Nanobody variants against a Pseudomonas HEAT repeat domain-containing protein

The target, from a Pseudomonas HEAT repeat domain-containing protein: MFKEYEFLLDSIGSEDYWSDVGIDIAASKISQFDSLSWGELEYALSVKSEMWRGRCAESLGDSNDERALRILLALLKAEEESVVIHAIESIESIFLAGYIFDKSQAILALNEGFKEGNRTLKLMKTTLAKKLSE

The starting nanobody, numbered sequentially along its chain: EVQLVESGGRLVRTGGSLRLSCAASGRNFTINIDGWFRQAPGKEREVVAAIVVEIGFTWHADFVKGRFTISRDNAKNTVYLQMNSLKPEDTAVYYCAADVRDLTTGRIDIYWGQGTQVTVSS

Computed backbone of the complex, before any changes:
């Protein structure tokens, strides 16, 4: 399960093909993850590229598993702007689907530690935190 | 330049079967992923099935559950869509699309075929 997901995220070269097809395939694989596969995914985040982690973030936006939210919250701490943006978007998607069970952790993570000078990311995070708060 | 050419679309009755083909031609390229898409009149294009060429991993959309099967002949650079138990709602133009690496330039881009019409009558 995880090995096929891992390879898929590496194998699609065109961003258009990733956006049109890849995200859906990856989300389908995630919906089949067992506990081992989730554990392997969590471990992989420390060793994977910016592109891979960004694709991972995009693929998690339809998951109703709490481990998807936990991974997305960890990705909010990435140095790479693209990874953080995709994580924010997927957290919002999970929220709109009604899958966030404990909003307090998400609100805290969205309001934590901003790098000085990145006002767009700060606005995106605080806007989503407000939505989660009501 | 890489070209994708679909064939096999025609009129069939409900419950019938069809096999679509898409042949890729050109020089100095590899395909990372092959896929089938469809677009019915007045609807947005949707992905039907895909195959990751290097490992043979296949994916099929839920709306074709067990009725359609993607496969590939790597020696011919040809991808197929076997369509069984066809329904009127499968009526659409079917396109193949490939994520192609140009080995001369190193560029990766998506290439589309021209489309082949599939019509399923009652």
């Amino acid at each position: 399960m995880f090995k096929e997901y891992e390879f898929l995220l590496d194998s699609i070269g065109s961003e258009d093909y990733w956006s049109d097809v890849g995200i859906d395939i990856a989300a389908s694989k995630i919906s089949q993850f067992d506990s081992l596969s989730w554990g392997e995914l969590e471990y992989a985040l420390s060793v994977k590229s910016e592109m891979w982690r960004g694709r991972c973030a995009e693929s998690l936006g339809d998951s109703n598993d709490e481990r998807a939210l936990r991974i997305l919250l960890a990705l909010l701490k990435a140095e790479e702007e693209s990874v953080v943006i995709h994580a924010i978007e997927s957290i919002e998607s999970i929220f709109l689907a009604g899958y966030i069970f404990d909003k307090s952790q998400a609100i805290l993570a969205l309001n934590e530690g901003f790098k000085e000078g990145n006002r767009t990311l700060k606005l995106m995070k605080t806007t989503l935190a407000k939505k989660l708060s009501e | 330049e890489v070209q994708l050419v679909e064939s096999g679309g025609r009129l069939v009755r409900t419950g019938g079967s069809l096999r679509l083909s898409c042949a890729a031609s050109g020089r100095n390229f590899t395909i990372n992923i092959d896929g089938w898409f469809r677009q019915a009149p007045g609807k947005e294009r949707e992905v039907v099935a895909a195959i990751v060429v290097e490992i043979g991993f296949t994916w099929h959309a839920d709306f074709v559950k067990g009725r359609f099967t993607i496969s590939r002949d790597n020696a011919k650079n040809t991808v197929y869509l076997q369509m069984n138990s066809l329904k009127p709602e499968d009526t659409a133009v079917y396109y193949c699309a490939a994520d192609v690496r140009d080995l001369t330039t190193g560029r990766i881009d998506i290439y589309w075929g021209q489309g082949t019409q599939v019509t399923v009558s009652s």

Nothing here was measured in a lab: the structures and the effect of each swap were all computer predictions.

1. The p.Ile33Leu/p.Trp59Tyr/p.Asp99Glu design was predicted to lose affinity against the template, meaning the best binder so far, here the starting one. In that template, Ile33 lay against target Ile12 and Tyr17, Trp59 against target Ile25, and Asp99 hydrogen-bonded to the target backbone at Gly13 and Ser14. The swaps were conservative, yet the variant could not be reliably placed, so the culprit stayed unknown.

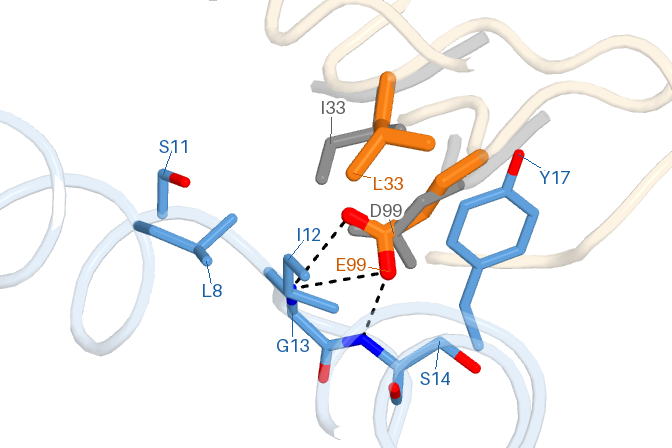
Binder swaps p.Asp99Glu/p.Ile33Leu near target Ile12, Gly13, Ser14 and Tyr17, with old side chains gray, new ones orange and target residues blue. Each close-up shows one of several predicted models, with close polar atoms joined by dashes; the text follows the consensus of the predictions, so the two can differ.

2. Predicted consequence of p.Glu54Phe/p.Ile55Tyr: preserved binding. Both new rings rested on target Phe7, as their predecessors had, and Tyr55 also reached target Glu4. Binder Asn32 gained a hydrogen bond to the backbone of target Ser11, while packing on target Gly13 and Ser14 thinned. Extra aromatic surface apparently brought no net benefit, and the template stayed.

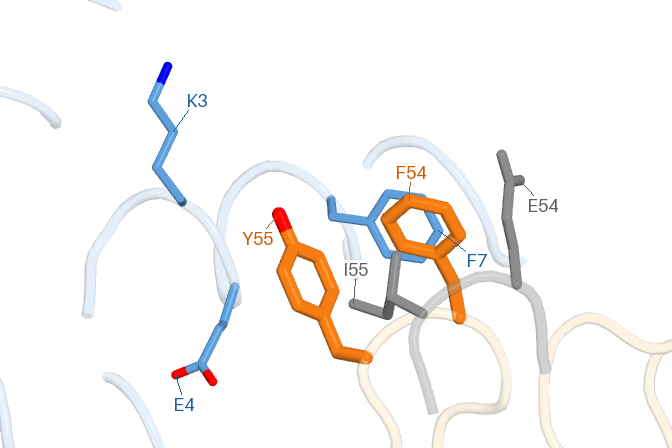
Binder swaps p.Ile55Tyr/p.Glu54Phe beside target Lys3, Glu4 and Phe7.

3. Next came p.Asn32Thr/p.Trp59Val, and modelled binding held about level. Thr32 only grazed target Ser11, much as Asn32 had, and the smaller Val59 still reached target Ile25. The binder's backbone lost its hydrogen bonds to target Tyr17 but gained one to target Gln32, and binder Ala50 settled against target Ile25. These changes may have cancelled out; neither swap was kept.

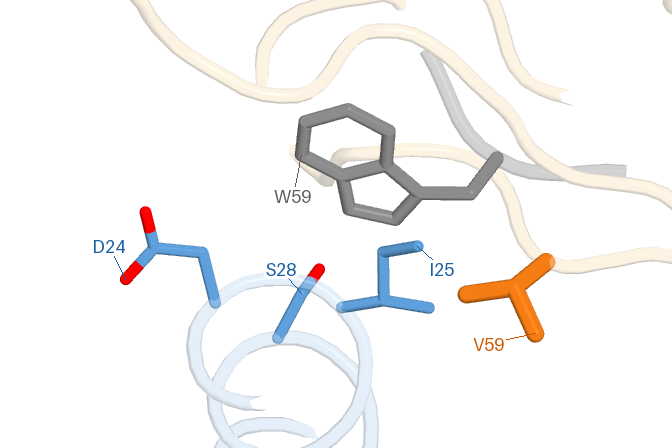
Binder swap p.Trp59Val with target Asp24, Ile25 and Ser28.

4. Following p.Ala50Tyr/p.Ala97Ser, the nanobody was predicted to bind far more weakly. In the template, Ala50 just brushed target Ile25, and the backbone of Ala97 hydrogen-bonded to target Tyr17. A tyrosine might not have fitted where a methyl group had sat, but with no trustworthy structure, neither swap could be singled out.

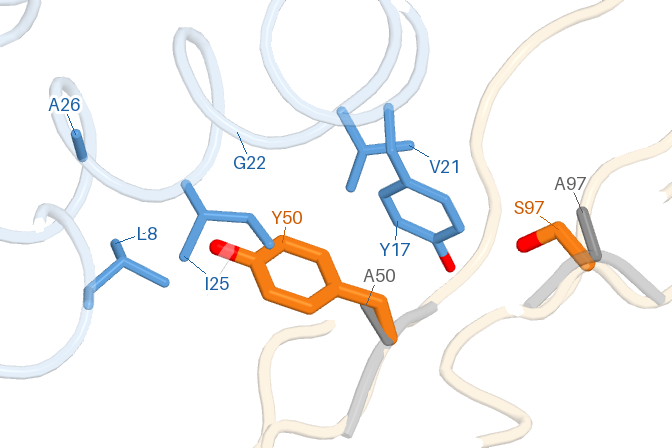
Binder swaps p.Ala50Tyr/p.Ala97Ser, laid onto the earlier pose, near target Tyr17, Val21 and Ile25.

5. My read of the prediction for p.Ile55Leu/p.Ile110Glu: probably a large gain in affinity. In the binder's CDR3, Ile110 had leaned on target Tyr17; Glu110 instead hydrogen-bonded to target Ser14 and lay against it and Asp16, despite the latter's negative charge. Leu55 kept target Phe7 and added Glu4. The binder shifted, and its Asn32 bonded to the backbone of target Ser11. A polar partner plausibly suited the Ser14 loop, though either swap could have driven the gain. This design became the template.

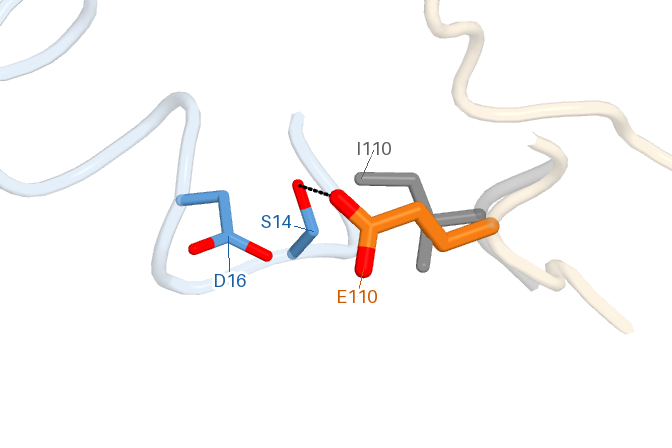
Binder swap p.Ile110Glu by target Ser14 and Asp16, with the old binder laid onto the new pose.

6. The p.Val52Tyr/p.Glu54Asp/p.Leu55Val design was expected to lose a great deal of affinity. In CDR2, Val52 had touched target Leu8, and Tyr52 added Phe7. However, the shorter Asp54 let go of target Phe7, and Val55 no longer reached target Glu4. The binder moved, its Phe37 trading target Asp16 and Tyr17 for Val21. Added bulk beside shortened side chains may have unseated the loop.

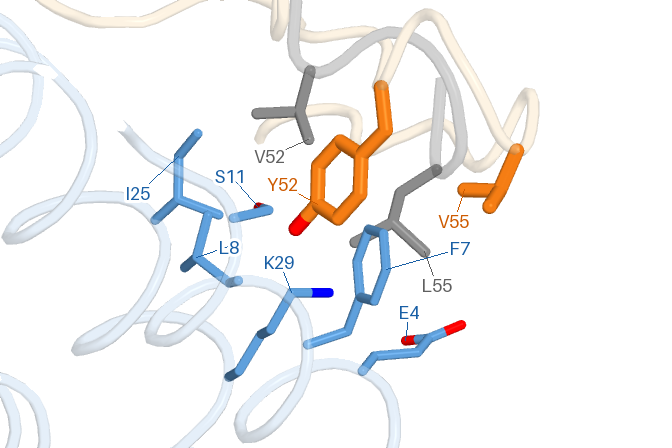
Binder swaps p.Val52Tyr/p.Leu55Val facing target Glu4, Phe7 and Leu8.

7. Computed consequence of p.Ile33Gly/p.Val52Leu/p.Glu110Asn: greatly weakened binding. Glycine removed the side chain that had covered target Ile12 and Tyr17, leucine enlarged the one on target Leu8, and asparagine shortened and neutralized the partner of target Ser14. Any of these could have hurt, and no dependable arrangement of the complex emerged to tell them apart.

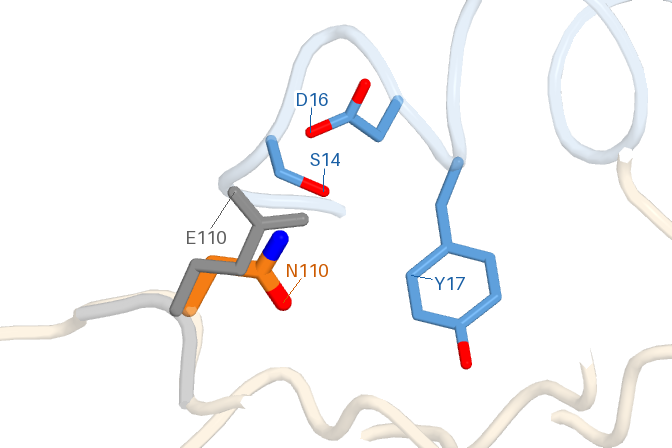
Binder swap p.Glu110Asn, laid onto the earlier pose, with target Ser14, Asp16 and Tyr17.

8. Then came p.Asp34Ile/p.Phe57Glu/p.Ile108Ser, and predicted binding improved. Binder Phe57 had rested on target Glu4, Ile25 and Lys29. Glu57 still touched Ile25 and formed a salt bridge with Lys29, although it sat near the similarly charged Glu4. Binder positions 34 and 108 only skimmed the target before and after, while Ile33 gained contact with target Val21. The salt bridge was the most visible explanation, but was never tested alone. All three swaps entered the template.

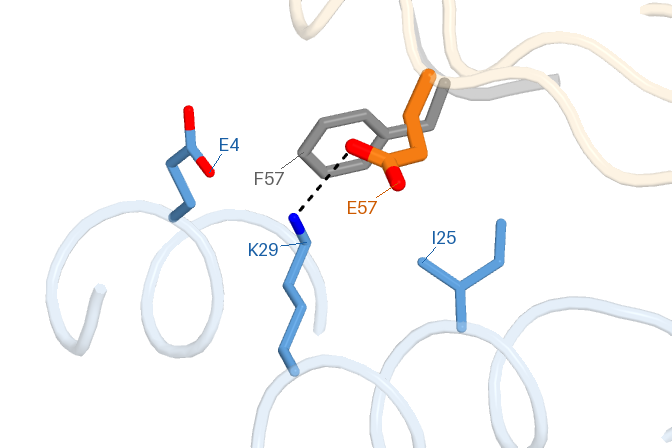
Binder swap p.Phe57Glu among target Glu4, Ile25 and Lys29.

9. Following p.Ile34Trp/p.Gly35Tyr/p.Leu55Trp, modelled binding was far weaker. Binder Ile34 had grazed target Tyr17, the Gly35 backbone had hydrogen-bonded to that same tyrosine, and Leu55 had lain on target Glu4 and Phe7. Three large rings may have crowded the interface or disturbed the nanobody's own packing, but the variant's placement was too uncertain to say.

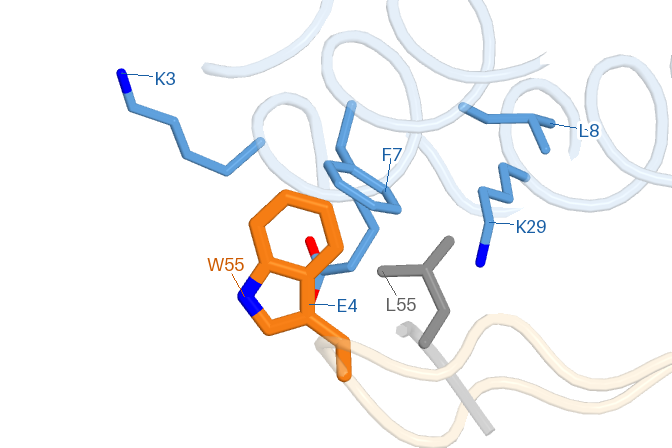
Binder swap p.Leu55Trp near target Glu4, Phe7 and Leu8.

10. My read of the prediction for p.Ile33Met/p.Ile34Leu/p.Leu55Val: probably a loss in affinity. Met33 retained the contacts with target Ile12, Tyr17 and Val21, and Leu34 remained peripheral. Val55, however, fell away from target Glu4 and Phe7, and binder Glu57 slipped off target Ile25. As in design 6, valine looked too short at position 55, though again it did not come alone.

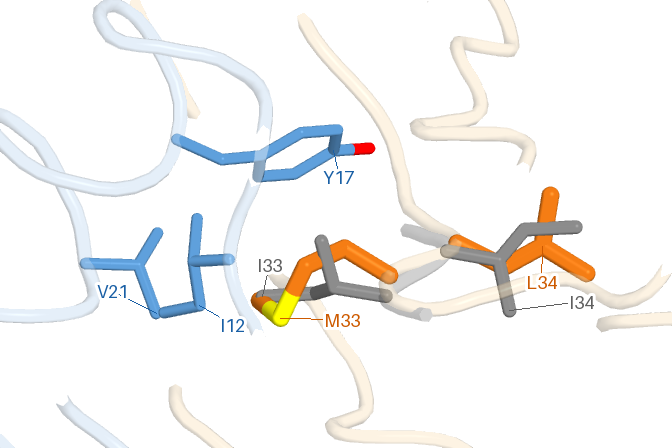
Binder swaps p.Ile33Met/p.Ile34Leu with target Ile12, Tyr17 and Val21.

11. The p.Ile33Val/p.Asp109Glu/p.Glu110Phe design was predicted to lose affinity heavily. The smaller Val33 gave up target Val21, and Glu109 scarcely met target Ser14. Phe110 lay against target Asp16 and Tyr17, but its ring could not replace glutamate's hydrogen bond to Ser14. The binder shifted, and its Phe37, Val47 and Ala50 each lost a contact. Both polar and hydrophobic losses may have contributed.

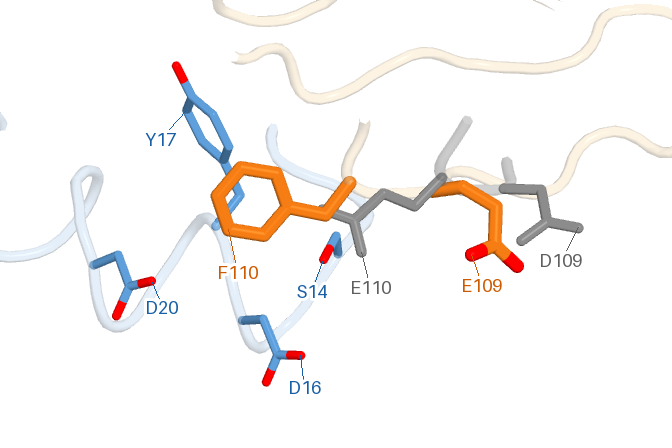
Binder swaps p.Glu110Phe/p.Asp109Glu beside target Ser14, Asp16 and Tyr17.

12. Modelled consequence of p.Thr104Ser/p.Glu110Leu: weakened binding. Binder position 104 had no lasting contact with the target in either form, which pointed toward position 110. There, leucine exchanged the hydrogen bond to target Ser14 for packing against target Tyr17, much like the original isoleucine. That bond seemed worth more than relief from the repulsion of target Asp16.

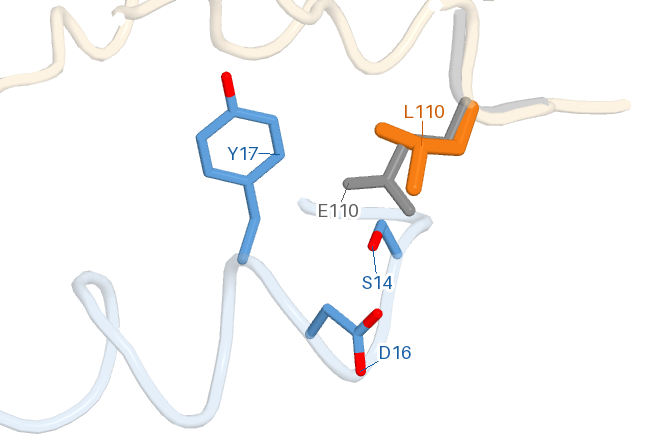
Binder swap p.Glu110Leu near target Ser14, Asp16 and Tyr17.

13. Next came p.Glu54Tyr/p.Asp99Ile, and computed binding worsened sharply. Binder Glu54 had touched target Phe7, and Asp99 had held the backbone of target Gly13 and Ser14 through hydrogen bonds that an isoleucine side chain cannot make. No reliable complex was obtained. Since design 2 had tolerated a ring at position 54, losing the aspartate seemed the likelier cause.

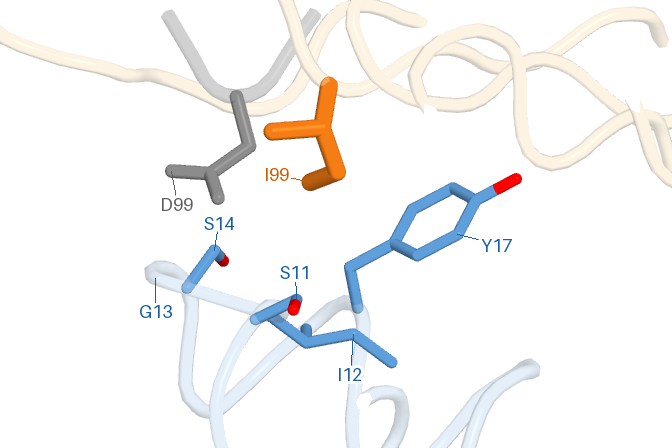
Binder swap p.Asp99Ile facing target Gly13, Ser14 and Tyr17.

14. Following p.Glu54Asp/p.Asp99Gln, the nanobody was expected to bind much more weakly. The local contacts did not explain this: Asp54 still touched target Phe7, and Gln99 kept the bonds to target Gly13 and Ser14 while also reaching Ile12 and Tyr17. Elsewhere, binder Asn32 lost its bond to target Ser11, and binder Ile33 and Ala50 left target Val21, so the longer glutamine may have disturbed the surrounding fit.

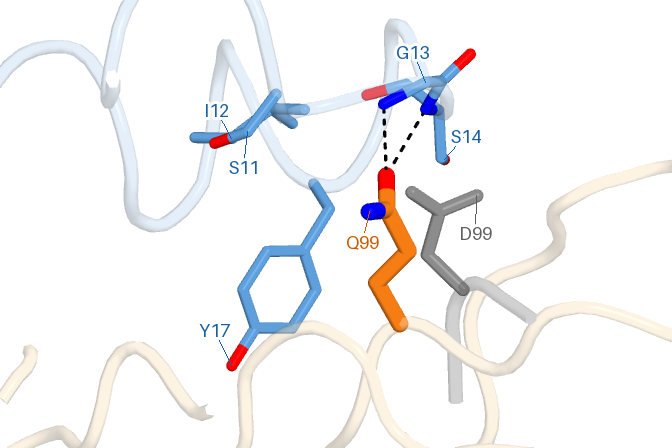
Binder swap p.Asp99Gln with target Ile12, Gly13, Ser14 and Tyr17.

15. My read of the prediction for p.Asn32Leu/p.Ile33Leu/p.Leu55Lys: probably a large loss in affinity. The swaps replaced the binder's hydrogen-bonding partner for target Ser11, reshaped the side chain on target Ile12, Tyr17 and Val21, and put a positive charge where leucine had met target Glu4 and Phe7. The variant had no convincing position on the target, leaving the cause unresolved.

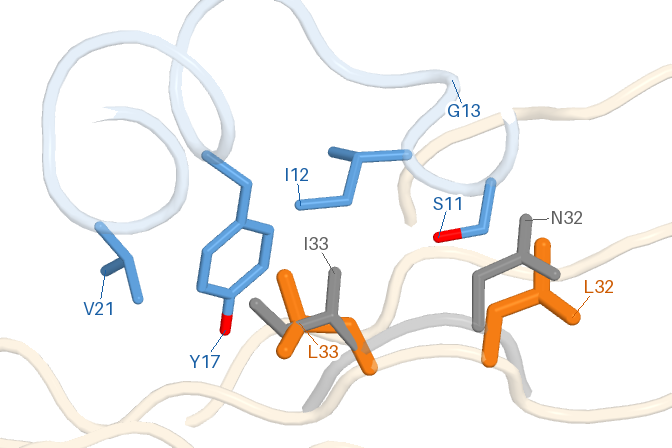
Binder swaps p.Ile33Leu/p.Asn32Leu, laid onto the earlier pose, near target Ser11, Ile12, Tyr17 and Val21.

The best overall was design 8, carrying p.Asp34Ile/p.Ile55Leu/p.Phe57Glu/p.Ile108Ser/p.Ile110Glu: EVQLVESGGRLVRTGGSLRLSCAASGRNFTINIIGWFRQAPGKEREVVAAIVVELGETWHADFVKGRFTISRDNAKNTVYLQMNSLKPEDTAVYYCAADVRDLTTGRSDEYWGQGTQVTVSS

It was predicted to bind far better than the start, with moderate confidence in its modelled interface.

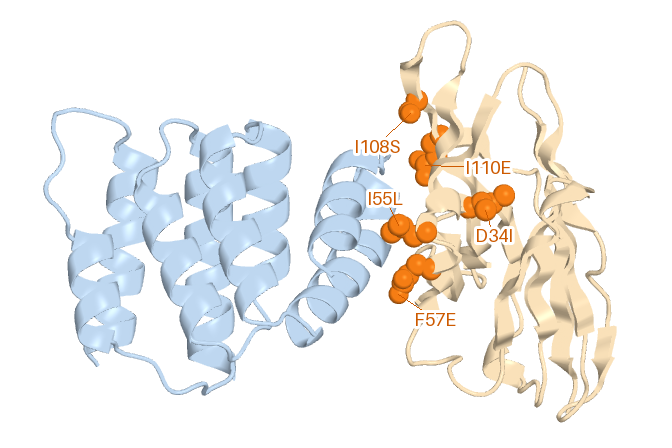
The whole final complex, with the target pale blue, the binder pale orange and side chains that differ from the start as orange spheres.

The predictions favored polar partners for the target's stretch from Ser11 to Ser14. Binder Asn32 and Asp99 bonded to its backbone, and Glu110 to Ser14. Once those last two were in place, every design replacing either fared worse, even with another polar residue.

Along the target's helices, they favored mostly hydrophobic packing: binder Ile33, Phe37, Val47 and Ala50 around target Tyr17 and Val21, with the backbone of binder Gly35 and Ala97 bonding to that tyrosine. Binder Val52 met target Leu8, and Leu55 spanned target Glu4 and Phe7. Nearby, an acidic residue at binder position 57 paired with target Lys29. There appeared to be some latitude at binder positions 54 and 59, where phenylalanine and valine, respectively, were tolerated in the starting background.

Because swaps always came in groups, what to avoid remained an inference. The predictions disfavored large rings at binder positions 35, 50 and 52, any tested replacement of Ile33, shortened side chains at 54 and 55, and hydrophobic residues at 99 and 110, where the target offered hydrogen bonds.